Scientist: A tyrosine on a helix stands out at this site, among leucines and a polar loop. The target is a DUF1292 domain-containing protein from Clostridia, and the binder is a nanobody.

Target sequence: MKYITVTMDNGKQEKLEILERIDIANKHYVIVAPEDSNLAYAYRVTVKGKFEEYESVGAGKEFDAVLKKYNELVANS

Starting nanobody: QLQLVESGGGLVQAGGSMRLSCAASRNSGIRTMGWHRQAPGKQRELVAKIIGSRTNYADSVKGRFTISRDNTKNTVYLQMNSLKVEDTAVYYCAARLALQSEYYWGQGTQVTVSS

A model of the two together, with the target as the first chain:
Amino acid sequence: MKYITVTMDNGKQEKLEILERIDIANKHYVIVAPEDSNLAYAYRVTVKGKFEEYESVGAGKEFDAVLKKYNELVANS
Amino acid sequence: QLQLVESGGGLVQAGGSMRLSCAASRNSGIRTMGWHRQAPGKQRELVAKIIGSRTNYADSVKGRFTISRDNTKNTVYLQMNSLKVEDTAVYYCAARLALQSEYYWGQGTQVTVSS
Repeated sequence: MKYITVTMDNGKQEKLEILERIDIANKHYVIVAPEDSNLAYAYRVTVKGKFEEYESVGAGKEFDAVLKKYNELVANS
Repeated sequence: QLQLVESGGGLVQAGGSMRLSCAASRNSGIRTMGWHRQAPGKQRELVAKIIGSRTNYADSVKGRFTISRDNTKNTVYLQMNSLKVEDTAVYYCAARLALQSEYYWGQGTQVTVSS
């Protein structure tokens, strides 16, 4: 199982399981979930050298595009 | 679309054990997997579910049933011990994808517990 670690607004680090990887053109995203929750989030992935950086997508048009692509993938799989 | 295939049902005597399996057609994106059952003339009820590492059980099966998940095969299992006649039902595998609210259901497998 693969995870990312993010720092939340309160400064606490949270371990999130990667559930799906999504590419839209040249942008890369992950769908992630906390270990003990039924919630899920989208993070943008930026490759910097040998490391990946993760930034929350938040709400808005970018999230809607990620959700649309995700729904297409799961409907067609 | 997600497809679920149950196996392992059948006839068993009270006090016996049985293991149900459910294989999902994809192994990514599935957030919740679980088992529900429907006895004749009754509404479908939750038996057990697993979300990440957290498990939940109906009170009527606690201590007797164990749900587990093999993420490498995207398969969920239900180990049923100390079976009772009232456990007789059609058992359905259920799964929910992350970021979706609807569940996908298998065709169901009959479990019959005879006295």

Colleague: That tyrosine is the target's Y70. Numbering runs sequentially along each chain, with no antibody scheme. Every structure and every change in binding here is computed by a model, not measured. The starting nanobody has no reliable predicted placement on the target.

Scientist: What does R26->I + G29->V + R31->F do in the nanobody's CDR1?

Colleague: The modelled interaction gets weaker. The loop gives up two positive charges and a flexible glycine for hydrophobic side chains. Neither version docks convincingly, so contacts can't explain the decline.

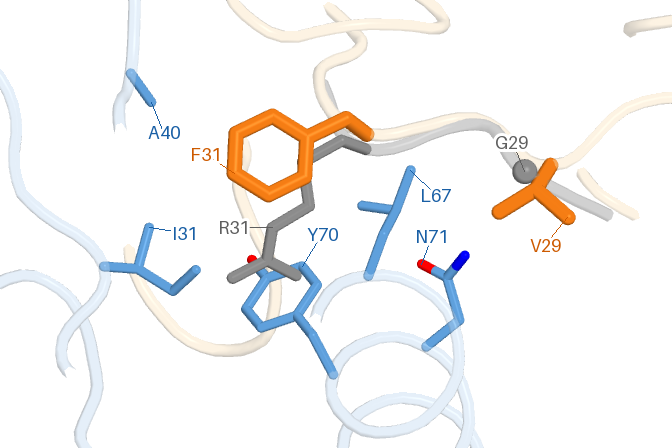
R31->F and G29->V near target I31, L67 and Y70, with the old binder laid onto the new pose; old side chains are gray, new ones orange and target residues blue. Here and below, any dashes link polar atoms that lie close in one sampled model; the text goes by what most predictions agree on, which may be fewer bonds.

Scientist: And S53->D + L99->Y?

Colleague: That also weakens the modelled interaction. CDR2 gains an acid and CDR3 a bulky aromatic ring. Extra negative charge might suit this acidic target poorly, but without a trustworthy pose that is a guess.

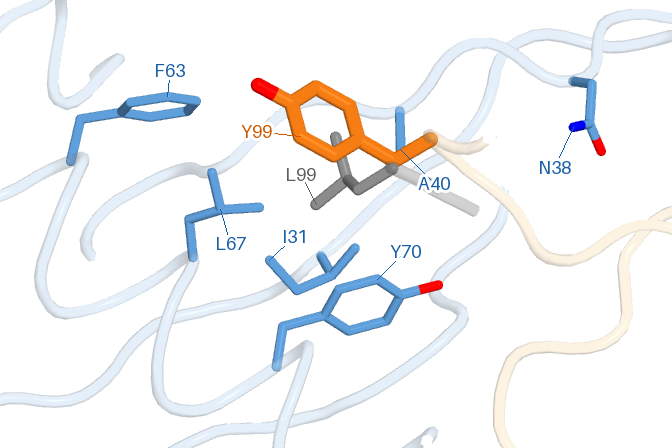
L99->Y with target I31, A40, F63, L67 and Y70.

Scientist: How about R54->Q + L97->F?

Colleague: The modelled interaction stays about the same. CDR2 loses a charge and CDR3 gets a larger hydrophobic group, while the placement remains uncertain. The starting sequence is still the best design so far.

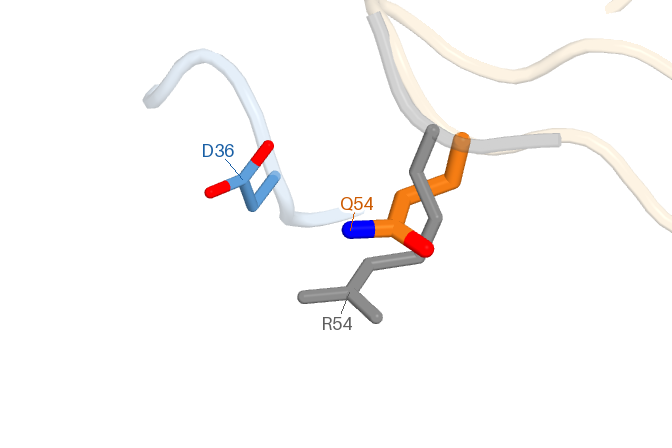
R54->Q beside target D36.

Scientist: What happens with S28->N + R31->E + L99->N?

Colleague: The result is a weaker modelled interaction. CDR1 gains an amide and has a charge reversed, and a CDR3 leucine turns polar. There are no dependable contacts, before or after, to show which change matters.

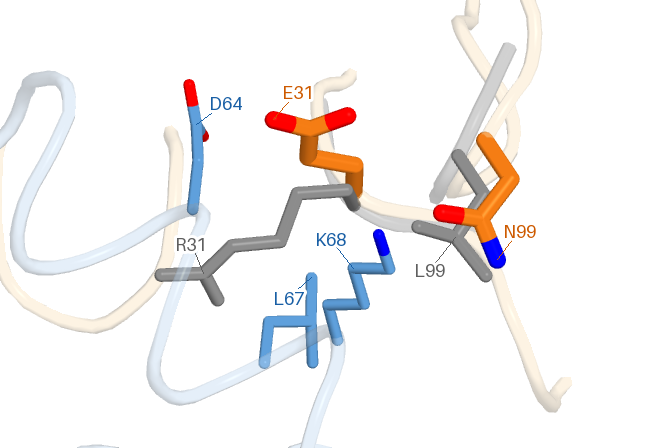
R31->E and L99->N near target D64, L67 and K68, with the old binder laid onto the new pose.

Scientist: What about I51->L + A98->P + Q100->I?

Colleague: The modelled interaction gets stronger, and a credible pose appears. In CDR2, L51 rests against the target's loop at D36 and S37. In CDR3, P98 lies against target L19 and A33 while its backbone hydrogen-bonds to Y70, and I100 meets the target's helix at Y70 and N71. Proline may stiffen CDR3, and isoleucine offers the tyrosine ring more nonpolar surface than glutamine does, though no single mutation can take the credit. All three carry forward.

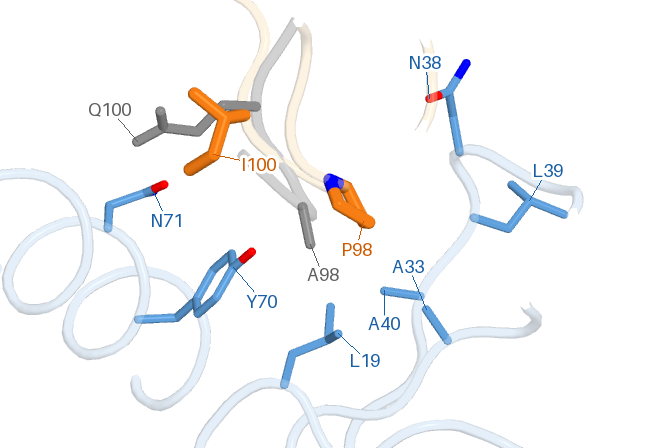
A98->P and Q100->I with target L19, A33, Y70 and N71.

Scientist: From there, what does L51->P + R96->Y + L97->D do?

Colleague: It weakens the modelled interaction, and the pose becomes uncertain. Beforehand, the binder's L51 sits against target D36 and S37, while in CDR3, R96 grazes target N38 and L97 leans on target V74. Aspartate is a poor partner for valine, and proline may distort the strand leading into CDR2, but the effects can't be separated.

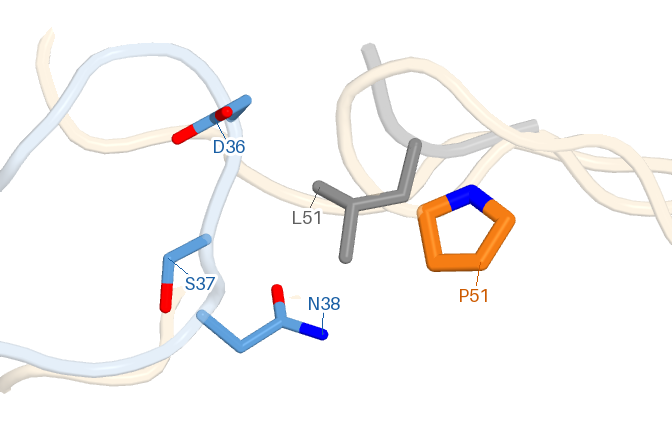
L51->P near target D36, S37 and N38, with the variant laid onto the earlier pose.

Scientist: And T32->D + L51->S?

Colleague: The modelled interaction gets far weaker, with no convincing placement. In the best design so far, T32 of CDR1 hydrogen-bonds to target N38, and binder L51 covers the two target residues before it. Both mutations therefore affect the hold on one loop. Plausibly, serine is too small to replace leucine, and aspartate is unwelcome near the target's acidic E35 and D36.

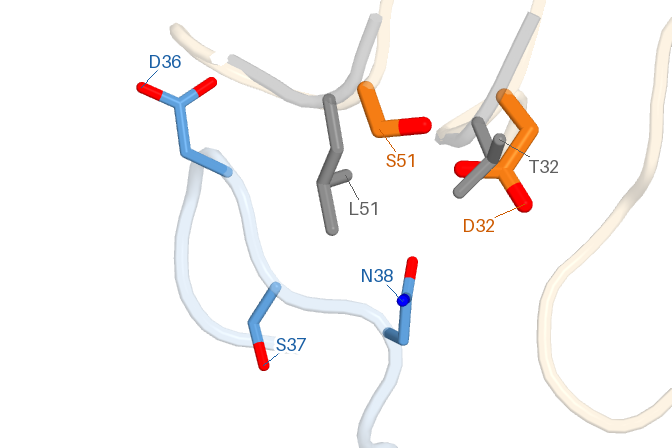
L51->S and T32->D with target D36, S37 and N38.

Scientist: What comes of P98->A + E102->G, both in CDR3?

Colleague: A weaker modelled interaction. Alanine keeps the backbone hydrogen bond to target Y70 but loses proline's contact with L19 and A33. Binder position 102 has no consistent partner either way. Elsewhere, binder S28 and S53 gain hydrogen bonds to target E20 and D36 respectively, while binder R31 loses its bond to the target's A33 backbone and its packing against E35 and S37. Proline may help seat the whole interface, although the glycine could also loosen CDR3.

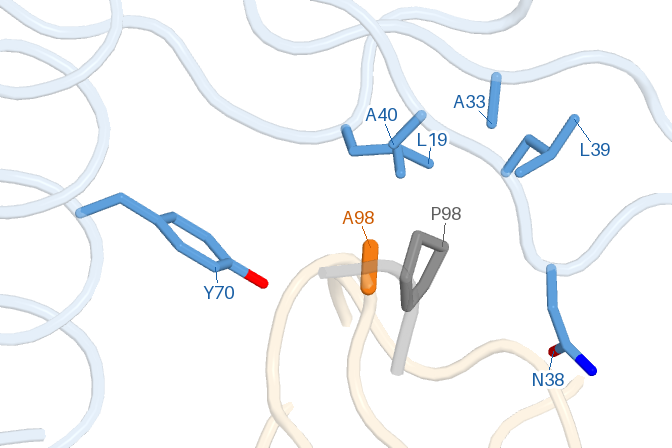
P98->A with target L19, A33, N38 and Y70.

Scientist: What about G29->W + R31->I + T32->N in CDR1?

Colleague: The modelled interaction weakens sharply, and the nanobody has no clear position. Its R31 normally forms a salt bridge with target E17 and hydrogen-bonds to the target backbone at A33, P34, E35 and S37. An isoleucine side chain can do neither, which makes it a likely cause. Tryptophan may also crowd target E17 and L19, which the glycine only skims, and asparagine may not reproduce threonine's bond to target N38.

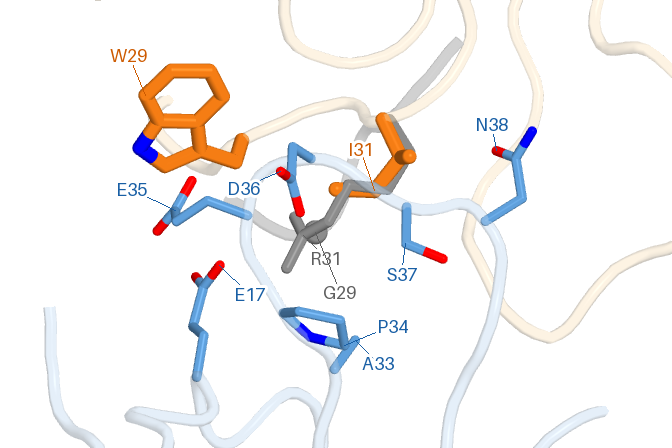
R31->I and G29->W near target E17 and A33 through N38, with the variant laid onto the earlier pose.

Scientist: How does R26->E + L51->K + I100->L fare?

Colleague: Its modelled interaction is much weaker, and its pose is unreliable. Binder R26 has a salt bridge with target E20, so glutamate would put like charges together. Lysine brings a long, charged chain to where leucine fits against target D36 and S37. At binder position 100, leucine moves the branch point of a side chain lying on target Y70 and N71. Any of these could contribute.

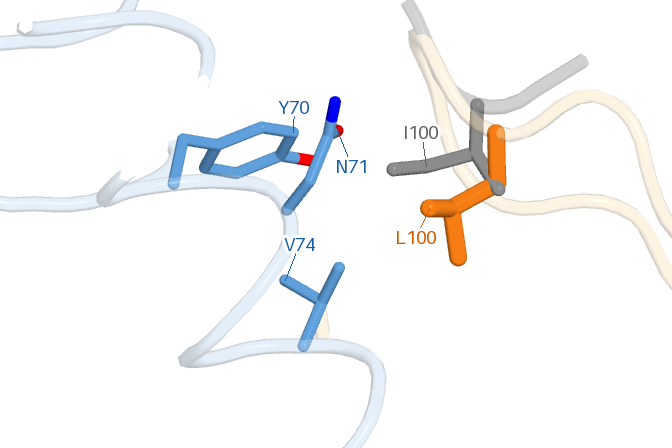
I100->L with target Y70, N71 and V74.

Scientist: And G52->S + L99->I + Y104->W?

Colleague: The modelled interaction becomes far weaker, with no settled placement. Binder G52 in CDR2 and Y104 in CDR3 only brush target D36 and V74 respectively, whereas binder L99 nestles among target A40, L67 and Y70. Isoleucine branches closer to the backbone and may fit that patch badly despite being similarly hydrophobic. The added bulk at the other two positions could matter as well.

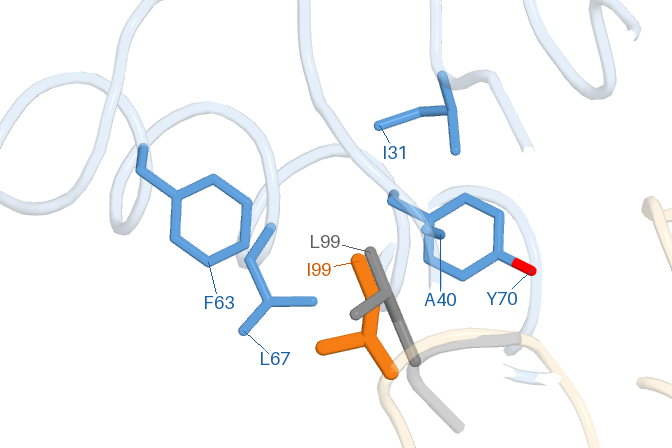
L99->I among target I31, A40, F63, L67 and Y70.

Scientist: What does T32->S do by itself?

Colleague: It makes the modelled interaction weaker. Serine keeps the hydrogen bond to target N38, but the neighbouring binder R31 loses its bonds to the target backbone at E35 and S37. Only a methyl group is missing, so threonine probably helps hold CDR1 in a shape that positions the arginine.

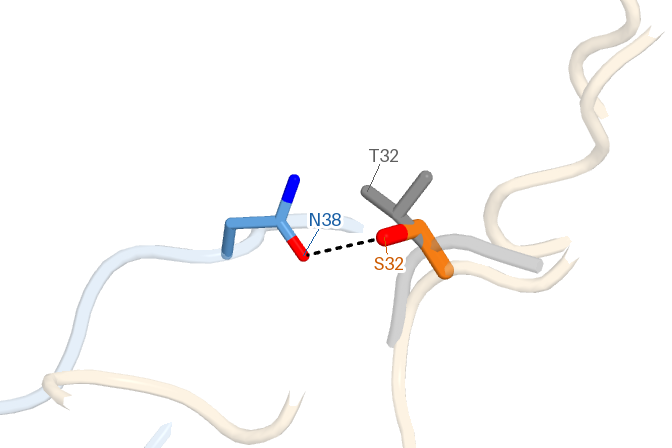
T32->S beside target N38.

Scientist: What about S28->N + L51->P + R96->N?

Colleague: That design has a much weaker modelled interaction and can't be placed with confidence. Binder S28 and R96 make only glancing contact, with target E17 and N38 respectively, while binder L51 sits against target D36 and S37. Proline at 51 appears in another weakened design too, which makes it a suspect, though both include other mutations.

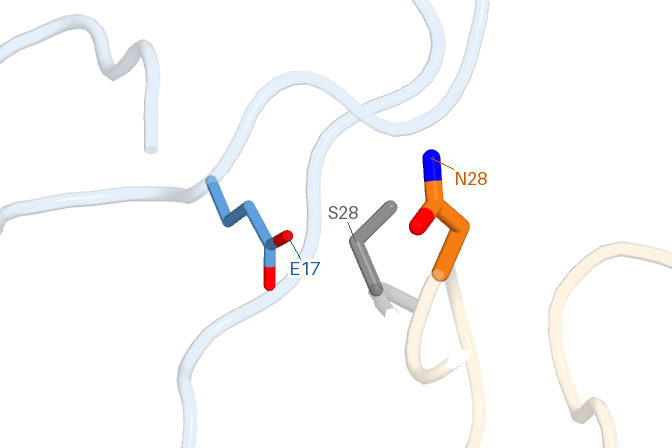
S28->N near target E17, with the variant laid onto the earlier pose.

Scientist: And S53->G + T55->I in CDR2?

Colleague: The modelled interaction is essentially unchanged. Neither position keeps a lasting contact with the target, before or after, which probably explains the tolerance. These mutations aren't carried forward.

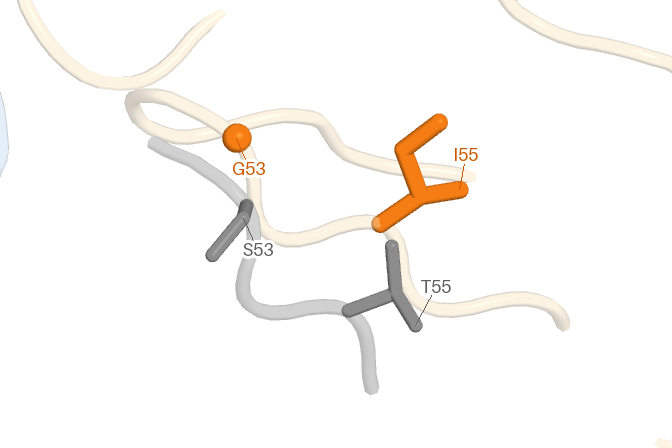
S53->G and T55->I, with no target residue close enough to draw.

Scientist: What happens with S28->P + L97->V?

Colleague: The modelled interaction strengthens, making this the best design so far. In CDR1, position 28 trades a faint contact with target E17 for faint ones with L19 and Y70. In CDR3, valine gives up leucine's packing on target V74 and just reaches Y70. Those contacts hardly explain a gain, but others shift too. Binder R26 leaves its salt bridge with target E20 to lie against S77 and bond to its backbone, and binder P98 now meets target N38. The two loops may simply settle better together.

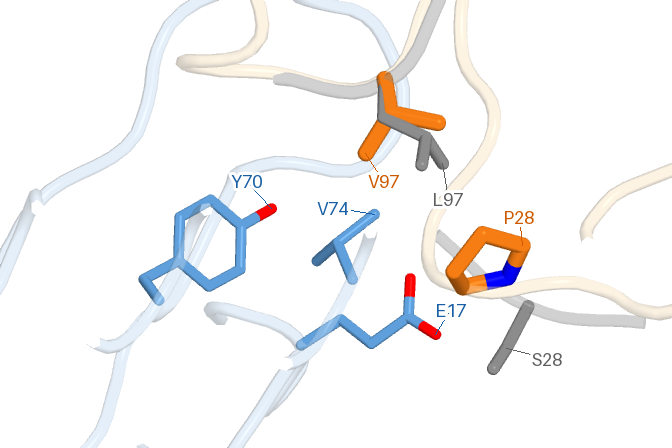
L97->V and S28->P with target E17, Y70 and V74.

Scientist: On that design, what does T32->Y + L51->Y do?

Colleague: It leaves the modelled interaction far weaker and the pose in doubt. Two large rings replace the threonine bonded to target N38 and the leucine against target D36 and S37. That loop probably lies too close to the nanobody to make room for them.

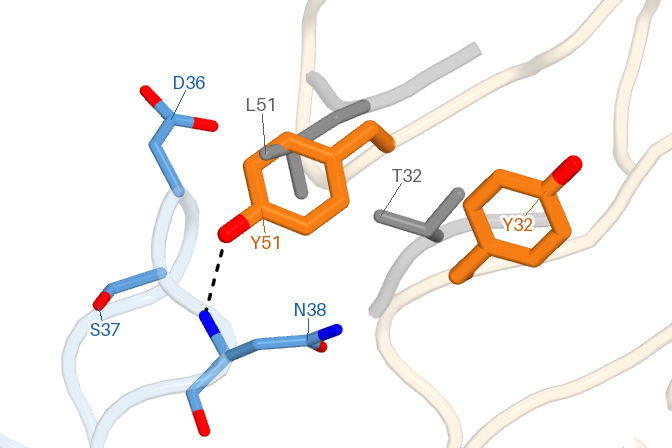
L51->Y and T32->Y with target D36, S37 and N38.

Scientist: And T32->Y + P98->Y?

Colleague: Again the modelled interaction gets much weaker, without a dependable pose. Both original binder residues touch target N38, and P98 also rests on target L19 and bonds through its backbone to Y70. Tyrosines may overfill this space, and removing proline frees the CDR3 backbone. Since T32->Y is shared with the previous design, it could account for much of both losses.

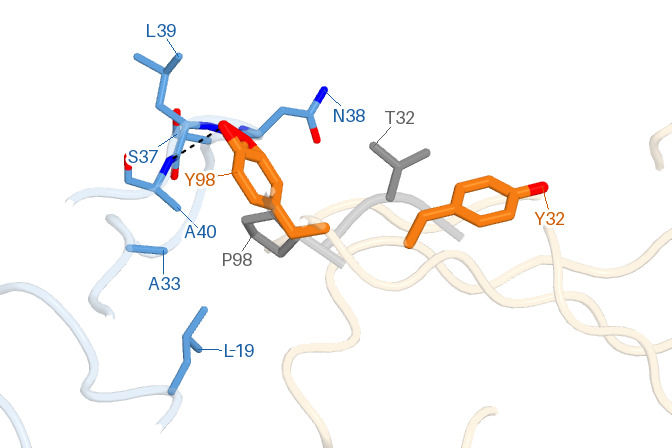
P98->Y and T32->Y with target L19, A33, S37 and N38.

Scientist: What about R96->K alone?

Colleague: The modelled interaction gets stronger, and lysine joins the best design so far. Arginine at this CDR3 position presses against target N38, whereas lysine keeps the positive charge and scarcely reaches it. No new contact accounts for the gain. Perhaps the slimmer side chain eases crowding around that asparagine.

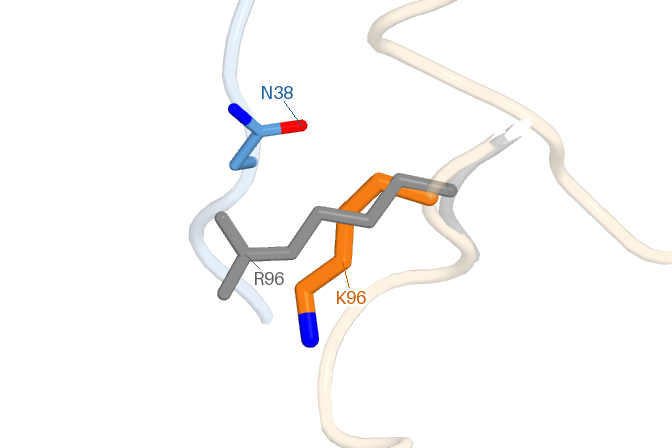
R96->K beside target N38.

Scientist: How does P98->Y + I100->T turn out?

Colleague: The modelled interaction weakens greatly, and the placement is no longer trustworthy. Beforehand, binder P98 fits against target L19 and N38, and binder I100 spans target Y70, N71 and V74. Threonine offers that helix less nonpolar surface, and tyrosine may again be too large for proline's place. Neither effect is isolated.

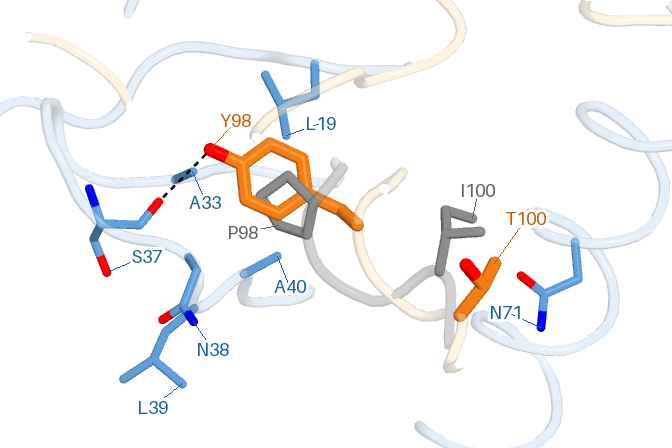
P98->Y and I100->T with target L19, A33, N38 and N71.

Scientist: Which design is best overall?

Colleague: The one carrying S28->P + I51->L + R96->K + L97->V + A98->P + Q100->I. Its modelled interaction is far stronger than the starting nanobody's, and its interface is predicted with moderate confidence.

Final nanobody: QLQLVESGGGLVQAGGSMRLSCAASRNPGIRTMGWHRQAPGKQRELVAKILGSRTNYADSVKGRFTISRDNTKNTVYLQMNSLKVEDTAVYYCAAKVPLISEYYWGQGTQVTVSS

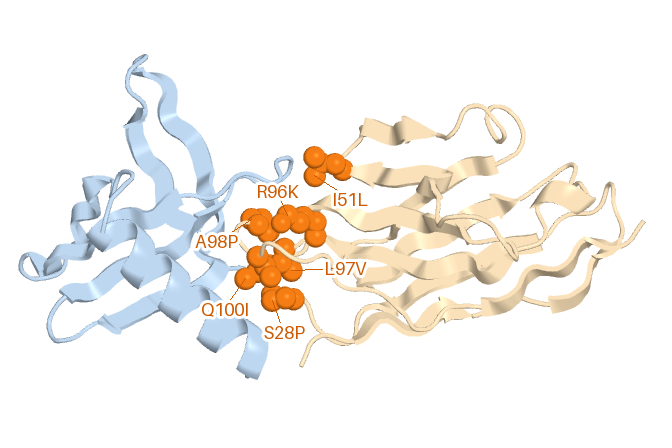
The whole final complex, with the target pale blue, the binder pale orange and side chains that differ from the start as orange spheres.

Scientist: So what does this target want from a binder?

Colleague: The predictions favor holding its polar loop and its helix together. On the loop side, they favor arginine at binder position 31, pairing with target E17 and bonding to the backbone, and threonine at 32, bonding to target N38. Even serine is a poorer substitute for that threonine. Binder L51 covers target D36 and S37, and binder R54 adds a bond to the D36 backbone.

On the helix side, they favor a nonpolar CDR3 tip. Binder P98 fits against target L19 and N38, and binder L99 reaches target I31, A40, F63, L67 and Y70. Their backbones bond to target Y70 and N71 respectively, while binder I100 lies across both residues and target V74. At the edge, binder Q1 and R26 bond to target S77. Lysine is preferred to arginine at binder position 96, and proline at 28 with valine at 97 is favored as a pair.

The predictions disfavor designs that remove binder R31, put an acid or a large ring at 32, replace L51 or P98, or alter the shape or polarity of L99 and I100. Most of those warnings come from combined mutations, so they are less certain for any one position.